Reading the interface between a minibinder and an oxidoreductase

A tryptophan on a helix, with a lysine and an arginine close by, is the landmark of this site on a PPOX class F420-dependent oxidoreductase from Actinomycetota.

Target sequence: MPPTFADIAKSRYVLLTTFTKDGRPKPTPIWAAPDRDRLLVITEEKSWKVKRIRNNPQIMLAACDVRGRPKSDPVEATAAILDKSHTAAVYDAIGKRYGILGRVFNWFSKLRGGMENNVGLELRPAR

Starting binder, 63 residues: SEDEEEERKMKNFEAFYDLASRATRRLAKRLMKELGLSKEKATEIGGQVLELAMMTHIQFFVQ

Modelled complex:
Amino acid sequence: MPPTFADIAKSRYVLLTTFTKDGRPKPTPIWAAPDRDRLLVITEEKSWKVKRIRNNPQIMLAACDVRGRPKSDPVEATAAILDKSHTAAVYDAIGKRYGILGRVFNWFSKLRGGMENNVGLELRPAR
Amino acid sequence: SEDEEEERKMKNFEAFYDLASRATRRLAKRLMKELGLSKEKATEIGGQVLELAMMTHIQFFVQ
């Protein structure tokens, strides 16, 4: 049976595929935290994936291992770039999802200017 | 170029994984031999260290 968005959201690591303007897929392993019916991600604001999402919010998600190897078939989803005012809440969600490892990561990220240089992504089921 | 940059990042990610996995396996062996930890506990610690290393690499160099 094909996976659902909810199945993917249970995975500890997610493979996020964004698309270039000419439709080429660019998979990236990510940490993603569930929040109600969406997944939250912290990512570098100036990254290519954010630029791709600005151009095309259609994405694919799959469960993956820590090495980024897919463990499921991909599902369609959408991504939105959150306003910077939401960055703290996204960090909090990551901390809840990944426990002490997530909290340590968040601490180092914030010390290195992550509140300024990173942005939250909101991933939702395709509708 | 976008493709060259993305390809380089993924090559570096794979190389980093190879290095980190070998290092954490060595750590687990040292924890057993030098601190007397069980295989189960040493492997758990090694896995947590590998996970932190990979997510750090993802956050700063990939994501």

The binder's first helix runs past that tryptophan, Trp48, and offers acidic side chains to the target's Arg24, Lys26, Arg52 and Arg67. Its second helix covers a more aromatic surface that includes the target's Tyr13, Trp31 and Phe105. Each step is compared with the parent sequence, meaning the best design so far. All the structures and outcomes here are computed predictions, untested at the bench.

1. The binder's Tyr17 rests against the target's Arg67, so what happens when Y17L trades the ring for a branched side chain? The result is a predicted loss, and tyrosine stays. Leucine cannot be placed with confidence, so we can only suspect that a flat ring suits the arginine better.

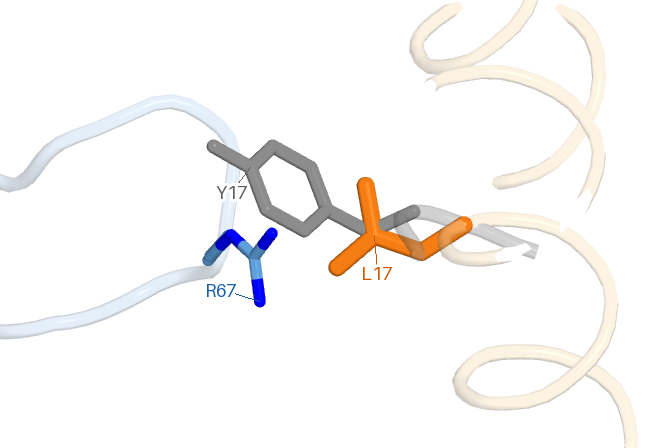
Y17L beside the target's Arg67, with the old side chain gray, the new one orange and target residues blue. These views use one predicted model apiece and draw its polar contacts as dashes; the text follows the consensus of the predictions, so the two can differ.

2. The binder's terminal Gln63 touches the target's Ile30 and hydrogen-bonds with Lys49 and the backbone of Ile42. Does shortening it with Q63N matter? The prediction hardly moves, and glutamine is retained. Asparagine also bonds to Lys49, and small additions nearby may offset the contacts it gives up.

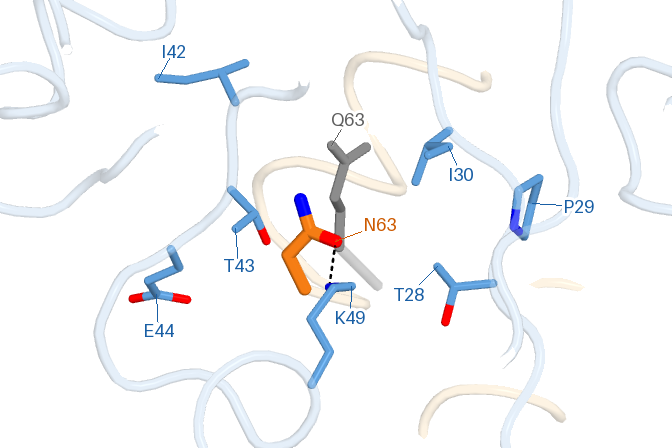
Q63N among target residues including Ile30, Ile42 and Lys49.

3. On the binder's second helix, Gln59 leans on the target's Phe105. What comes of Q59F? It brings a predicted gain and enters the parent sequence. Phenylalanine meets the target's Trp31 and Ser109 as well as Phe105, probably filling this partly aromatic space better than a flexible amide does.

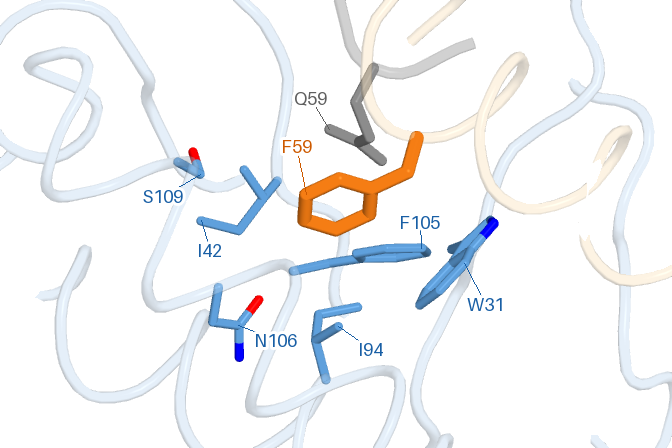
Q59F with nearby target residues, including Trp31, Phe105 and Ser109.

4. The binder's Glu6 lies against the target's Trp48 and forms a salt bridge with Arg52. How does the uncharged replacement E6Y fare? We get a predicted gain, which is carried forward. Tyrosine lies along the target's Lys26 and Pro27 and hydrogen-bonds to the Pro27 backbone. That hold on the strand is a likely cause, although the whole binder shifts and other contacts change with it.

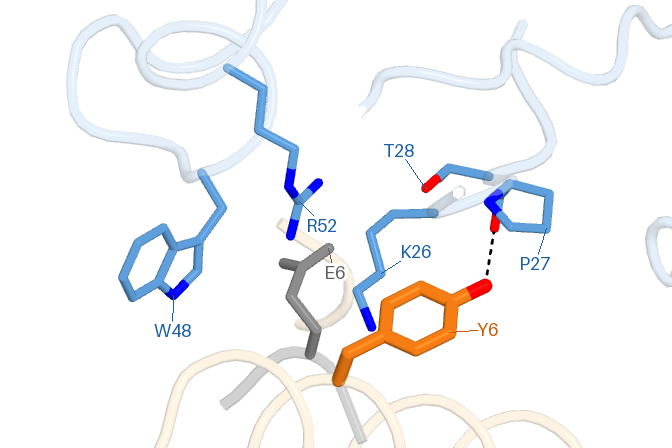
E6Y with the target's Lys26, Pro27, Thr28, Trp48 and Arg52.

5. Can a smaller polar residue, through Y6N, do what Tyr6 does at the target's Lys26 and Pro27? This is a predicted loss, so tyrosine remains. Asparagine touches only Lys26 and is presumably too short to reach the Pro27 backbone.

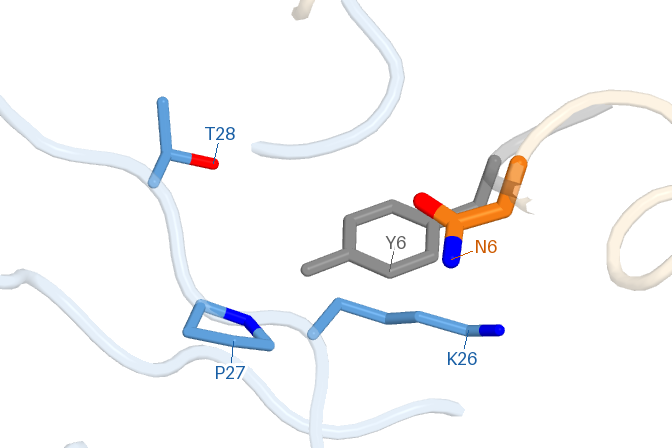
Y6N facing the target's Lys26, Pro27 and Thr28.

6. In the current model, the binder's Gln63 touches the target's Ser47 and hydrogen-bonds with Glu44, Trp48 and Lys49, partly backbone to backbone. What does Q63H do? The predicted outcome is a tie, and the parent sequence stands. Histidine sits against Ser47 and Trp48 without those bonds, suggesting that they count for little at the end of the chain.

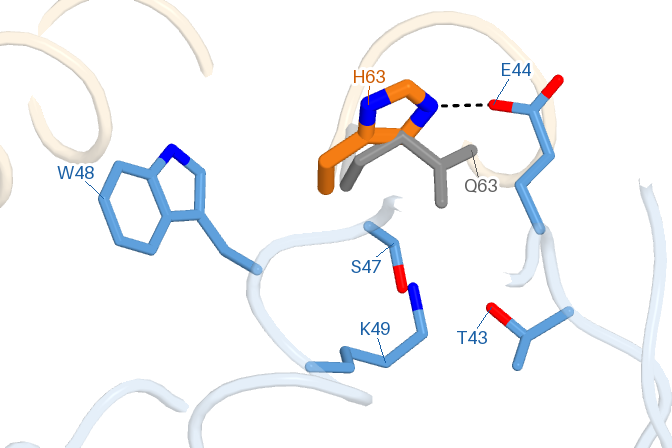
Q63H near the target's Glu44, Ser47, Trp48 and Lys49.

7. Return to the binder's Tyr17, still against the target's Arg67. What if Y17W enlarges the ring? A predicted gain follows, and tryptophan is adopted. It keeps Arg67 and also reaches the target's Val66, so its broader face probably buries more of this loop.

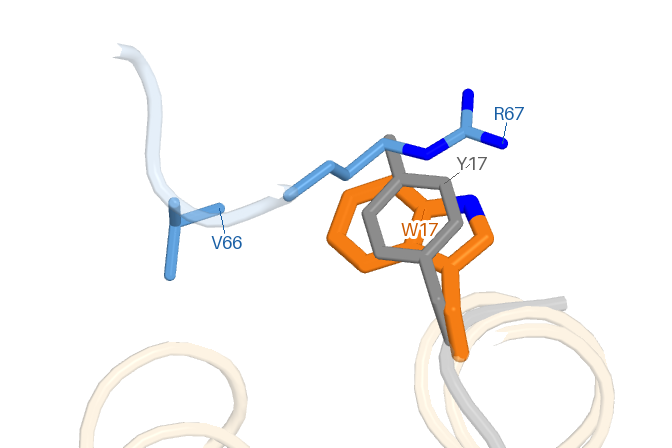
Y17W alongside the target's Val66 and Arg67.

8. The binder's Glu2 touches the target's Thr20 and Trp48 and pairs with Arg52, while Trp17 covers the target's Val66 and Arg67. How do E2S and W17E perform together? They give a predicted loss, and neither is kept. Ser2 has no lasting contact, and Glu17 forms a salt bridge with Arg67 but leaves Val66. Either replacement, or both, could be responsible.

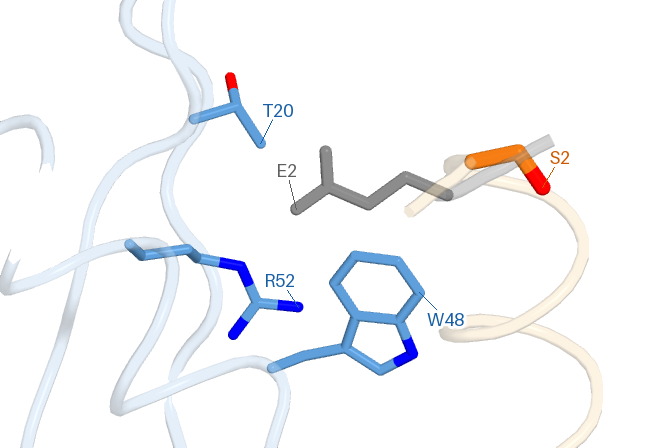
E2S with the target's Thr20, Trp48 and Arg52.

9. Tyr6 offers the target's Lys26 and Pro27 both a ring and a hydroxyl. What happens with the purely hydrocarbon side chain of Y6L? The predicted loss is large, and the replacement is dropped. Leucine retains only Lys26, and the binder's Glu2 and Asp3 also lose some packing. Hydrophobicity alone seems no substitute for tyrosine's reach and hydrogen bond.

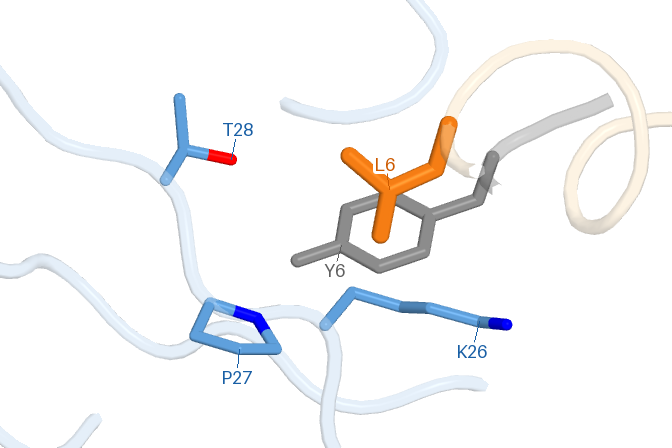
Y6L next to the target's Lys26, Pro27 and Thr28.

10. Glu2 has nonpolar contact with the target's Thr20 and Trp48, plus its salt bridge to Arg52. Where does E2M leave the design? It ends in a predicted loss, so glutamate stays. Methionine preserves the first two contacts but cannot pair with the arginine. The missing charge is the likely cost, though neighboring binder residues also lose packing.

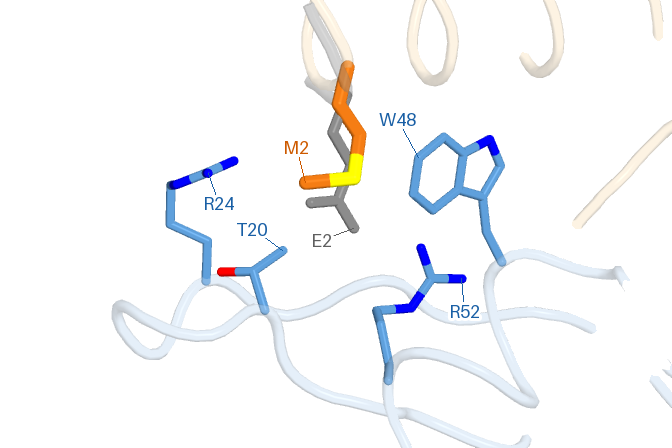
E2M amid the target's Thr20, Arg24, Trp48 and Arg52.

11. Take the same Glu2, with the same three target partners: what does the shorter acid of E2D do? The prediction is essentially level, and the parent sequence is unchanged. Aspartate lets go of Thr20 but keeps Trp48 and the Arg52 salt bridge. Read beside methionine, this suggests that charge matters more than length here.

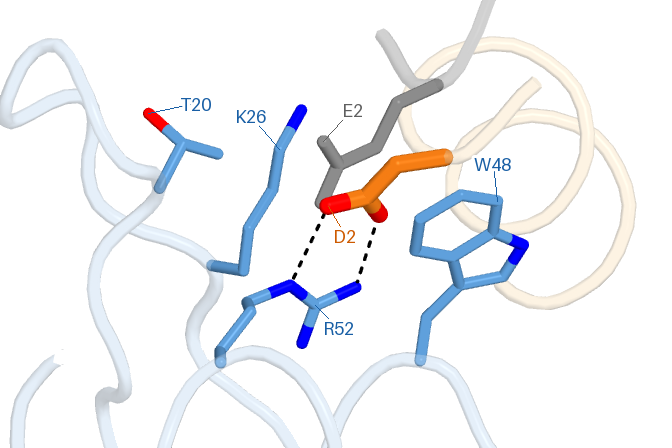
E2D with the target's Thr20, Lys26, Trp48 and Arg52.

12. The binder's Gln63 is now modelled simply resting on the target's Ser47. What would you expect from Q63Y? The answer is a large predicted loss, and glutamine stays. Tyrosine contacts the target's Glu44 instead, while the binder's Leu52 and Met55 part from the target's Phe108 and Phe105. Since asparagine and histidine are tolerated, the greater bulk may be unsettling the second helix.

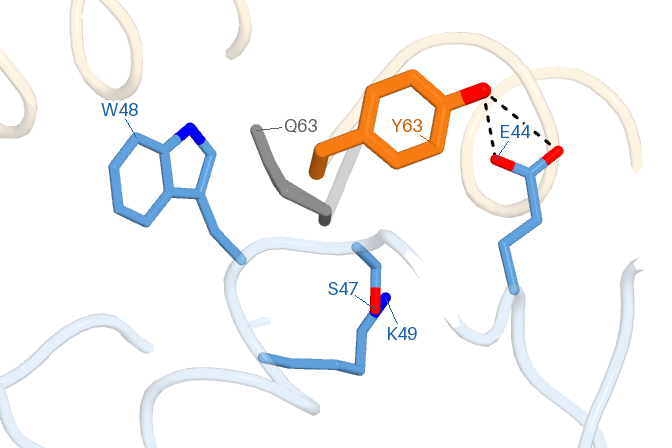
Q63Y by the target's Glu44, Ser47, Trp48 and Lys49.

13. The binder's Ile58 sits on the target's Pro29, and its Phe59 now nestles among the target's Ile42, Thr43, Glu44, Phe105, Ser109 and Asn118. What follows from combining I58A and F59H? This step yields a predicted gain, and both replacements are kept. Ala58 only grazes Pro29, while His59 retains much of the ring's packing and adds hydrogen bonds to Ser109 and Asn118. The binder's Val62 also engages the target's Thr28 and Lys49. New bonds or a closer fit could explain it, but neither replacement can be credited alone.

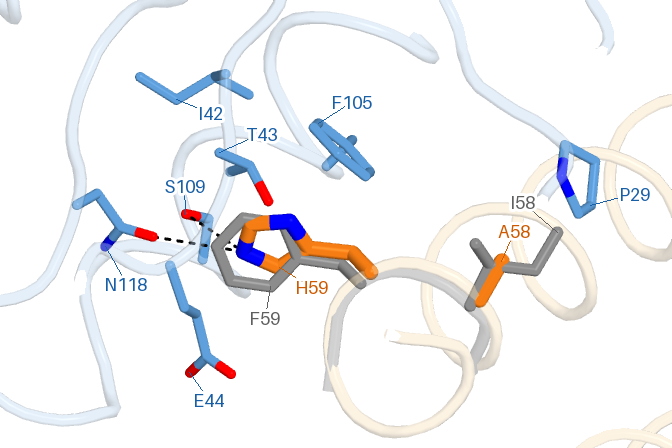
I58A and F59H with target residues including Pro29, Phe105, Ser109 and Asn118.

14. With Tyr6 still on the target's Lys26 and Pro27, how does Y6E, restoring the starting residue, behave in this parent sequence? It produces a large predicted loss and is set aside. Glutamate touches Lys26 and Trp48 and regains the Arg52 salt bridge, which apparently cannot make up for leaving Pro27.

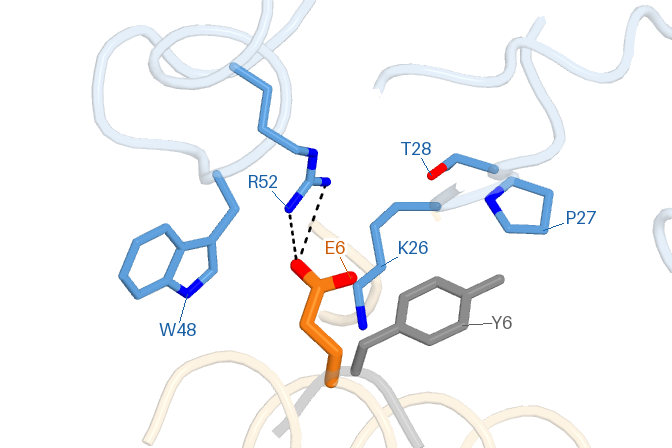
Y6E among the target's Lys26, Pro27, Thr28, Trp48 and Arg52.

15. The binder's Met55 fits against the target's Tyr13, Ile30 and Trp31. Does M55I, one hydrophobic residue for another, make a difference? It does, with a large predicted loss, so methionine is retained. Isoleucine exchanges Ile30 for the target's Phe105, and nearby binder residues lose packing against Phe108 and Ser109. Branching near the backbone probably fits this space less well than a flexible chain.

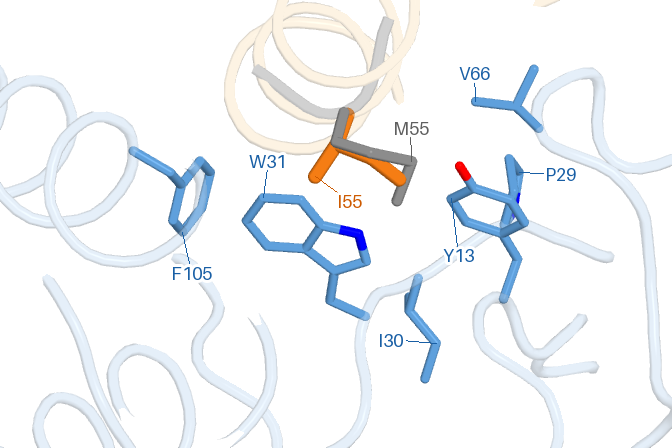
M55I surrounded by target residues including Tyr13, Ile30, Trp31 and Phe105.

16. The binder's Trp17 spans the target's Val66 and Arg67, and its His59 bonds to the target's Ser109 and Asn118. What if W17Y and H59F bring back the earlier rings? No appreciable change is predicted, and the parent sequence holds. Tyr17 loses Val66 and Phe59 lacks the hydrogen bonds, though it adds contact with the target's Glu44 and Met55 picks up the target's Phe105. The contacts do not fully explain the tie, but histidine's bonds appear dispensable.

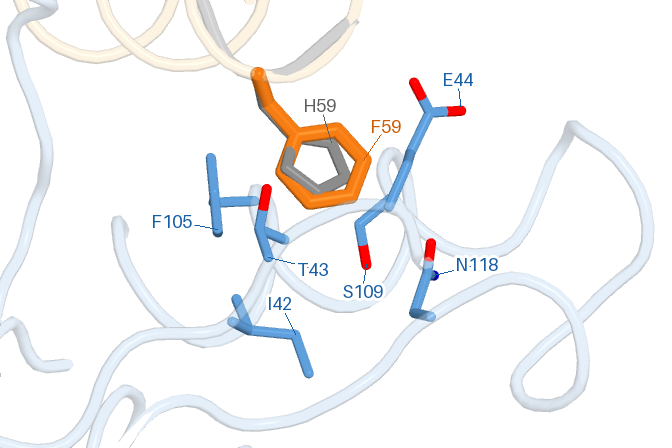
H59F with the target's Ile42, Thr43, Glu44, Phe105, Ser109 and Asn118.

17. The binder's Glu5 hydrogen-bonds to the target's Trp48. How does E5M compare? The two are about even in the prediction, and glutamate stays. Methionine lies against the same tryptophan, perhaps trading a polar contact for a nonpolar one of similar worth.

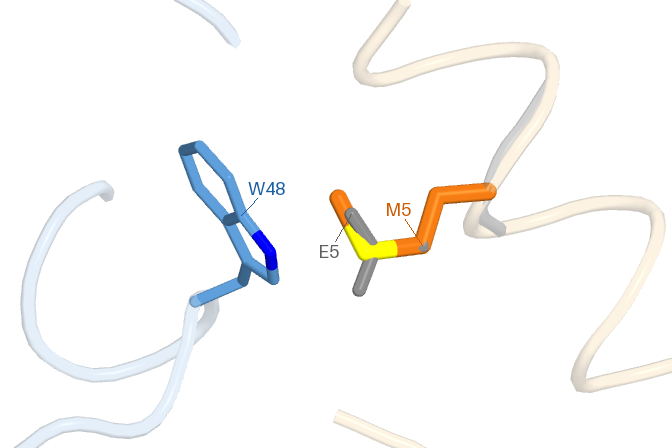
E5M beside the target's Trp48.

The best design is therefore the one from step 13. It carries E6Y, Y17W, I58A and Q59H, and represents a large predicted gain over the start, with a confidently modelled interface.

Final sequence: SEDEEYERKMKNFEAFWDLASRATRRLAKRLMKELGLSKEKATEIGGQVLELAMMTHAHFFVQ

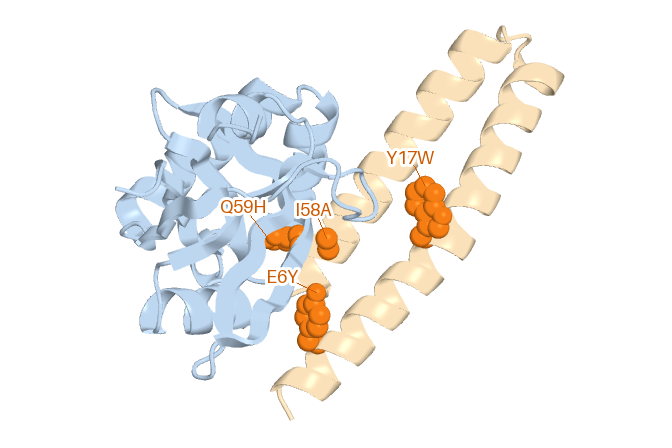
The whole final complex, with the target pale blue, the binder pale orange and side chains that differ from the start as orange spheres.

So what does this target want from a binder? On the first helix, the predictions favor tyrosine at position 6, reaching the target's Pro27 backbone, an acid at position 2 for the target's Arg52, and an aromatic ring at position 17 against the target's Arg67, with tryptophan ahead when changed alone. Position 5 accepts either glutamate or methionine.

On the second helix, they favor methionine at position 55 against the target's Tyr13 and Trp31, and histidine or phenylalanine at position 59 beside the target's Phe105, with alanine at 58 compatible with both. They argue against leucine, asparagine or glutamate at 6, an uncharged residue at 2, leucine at 17, isoleucine at 55 and tyrosine at the otherwise tolerant position 63.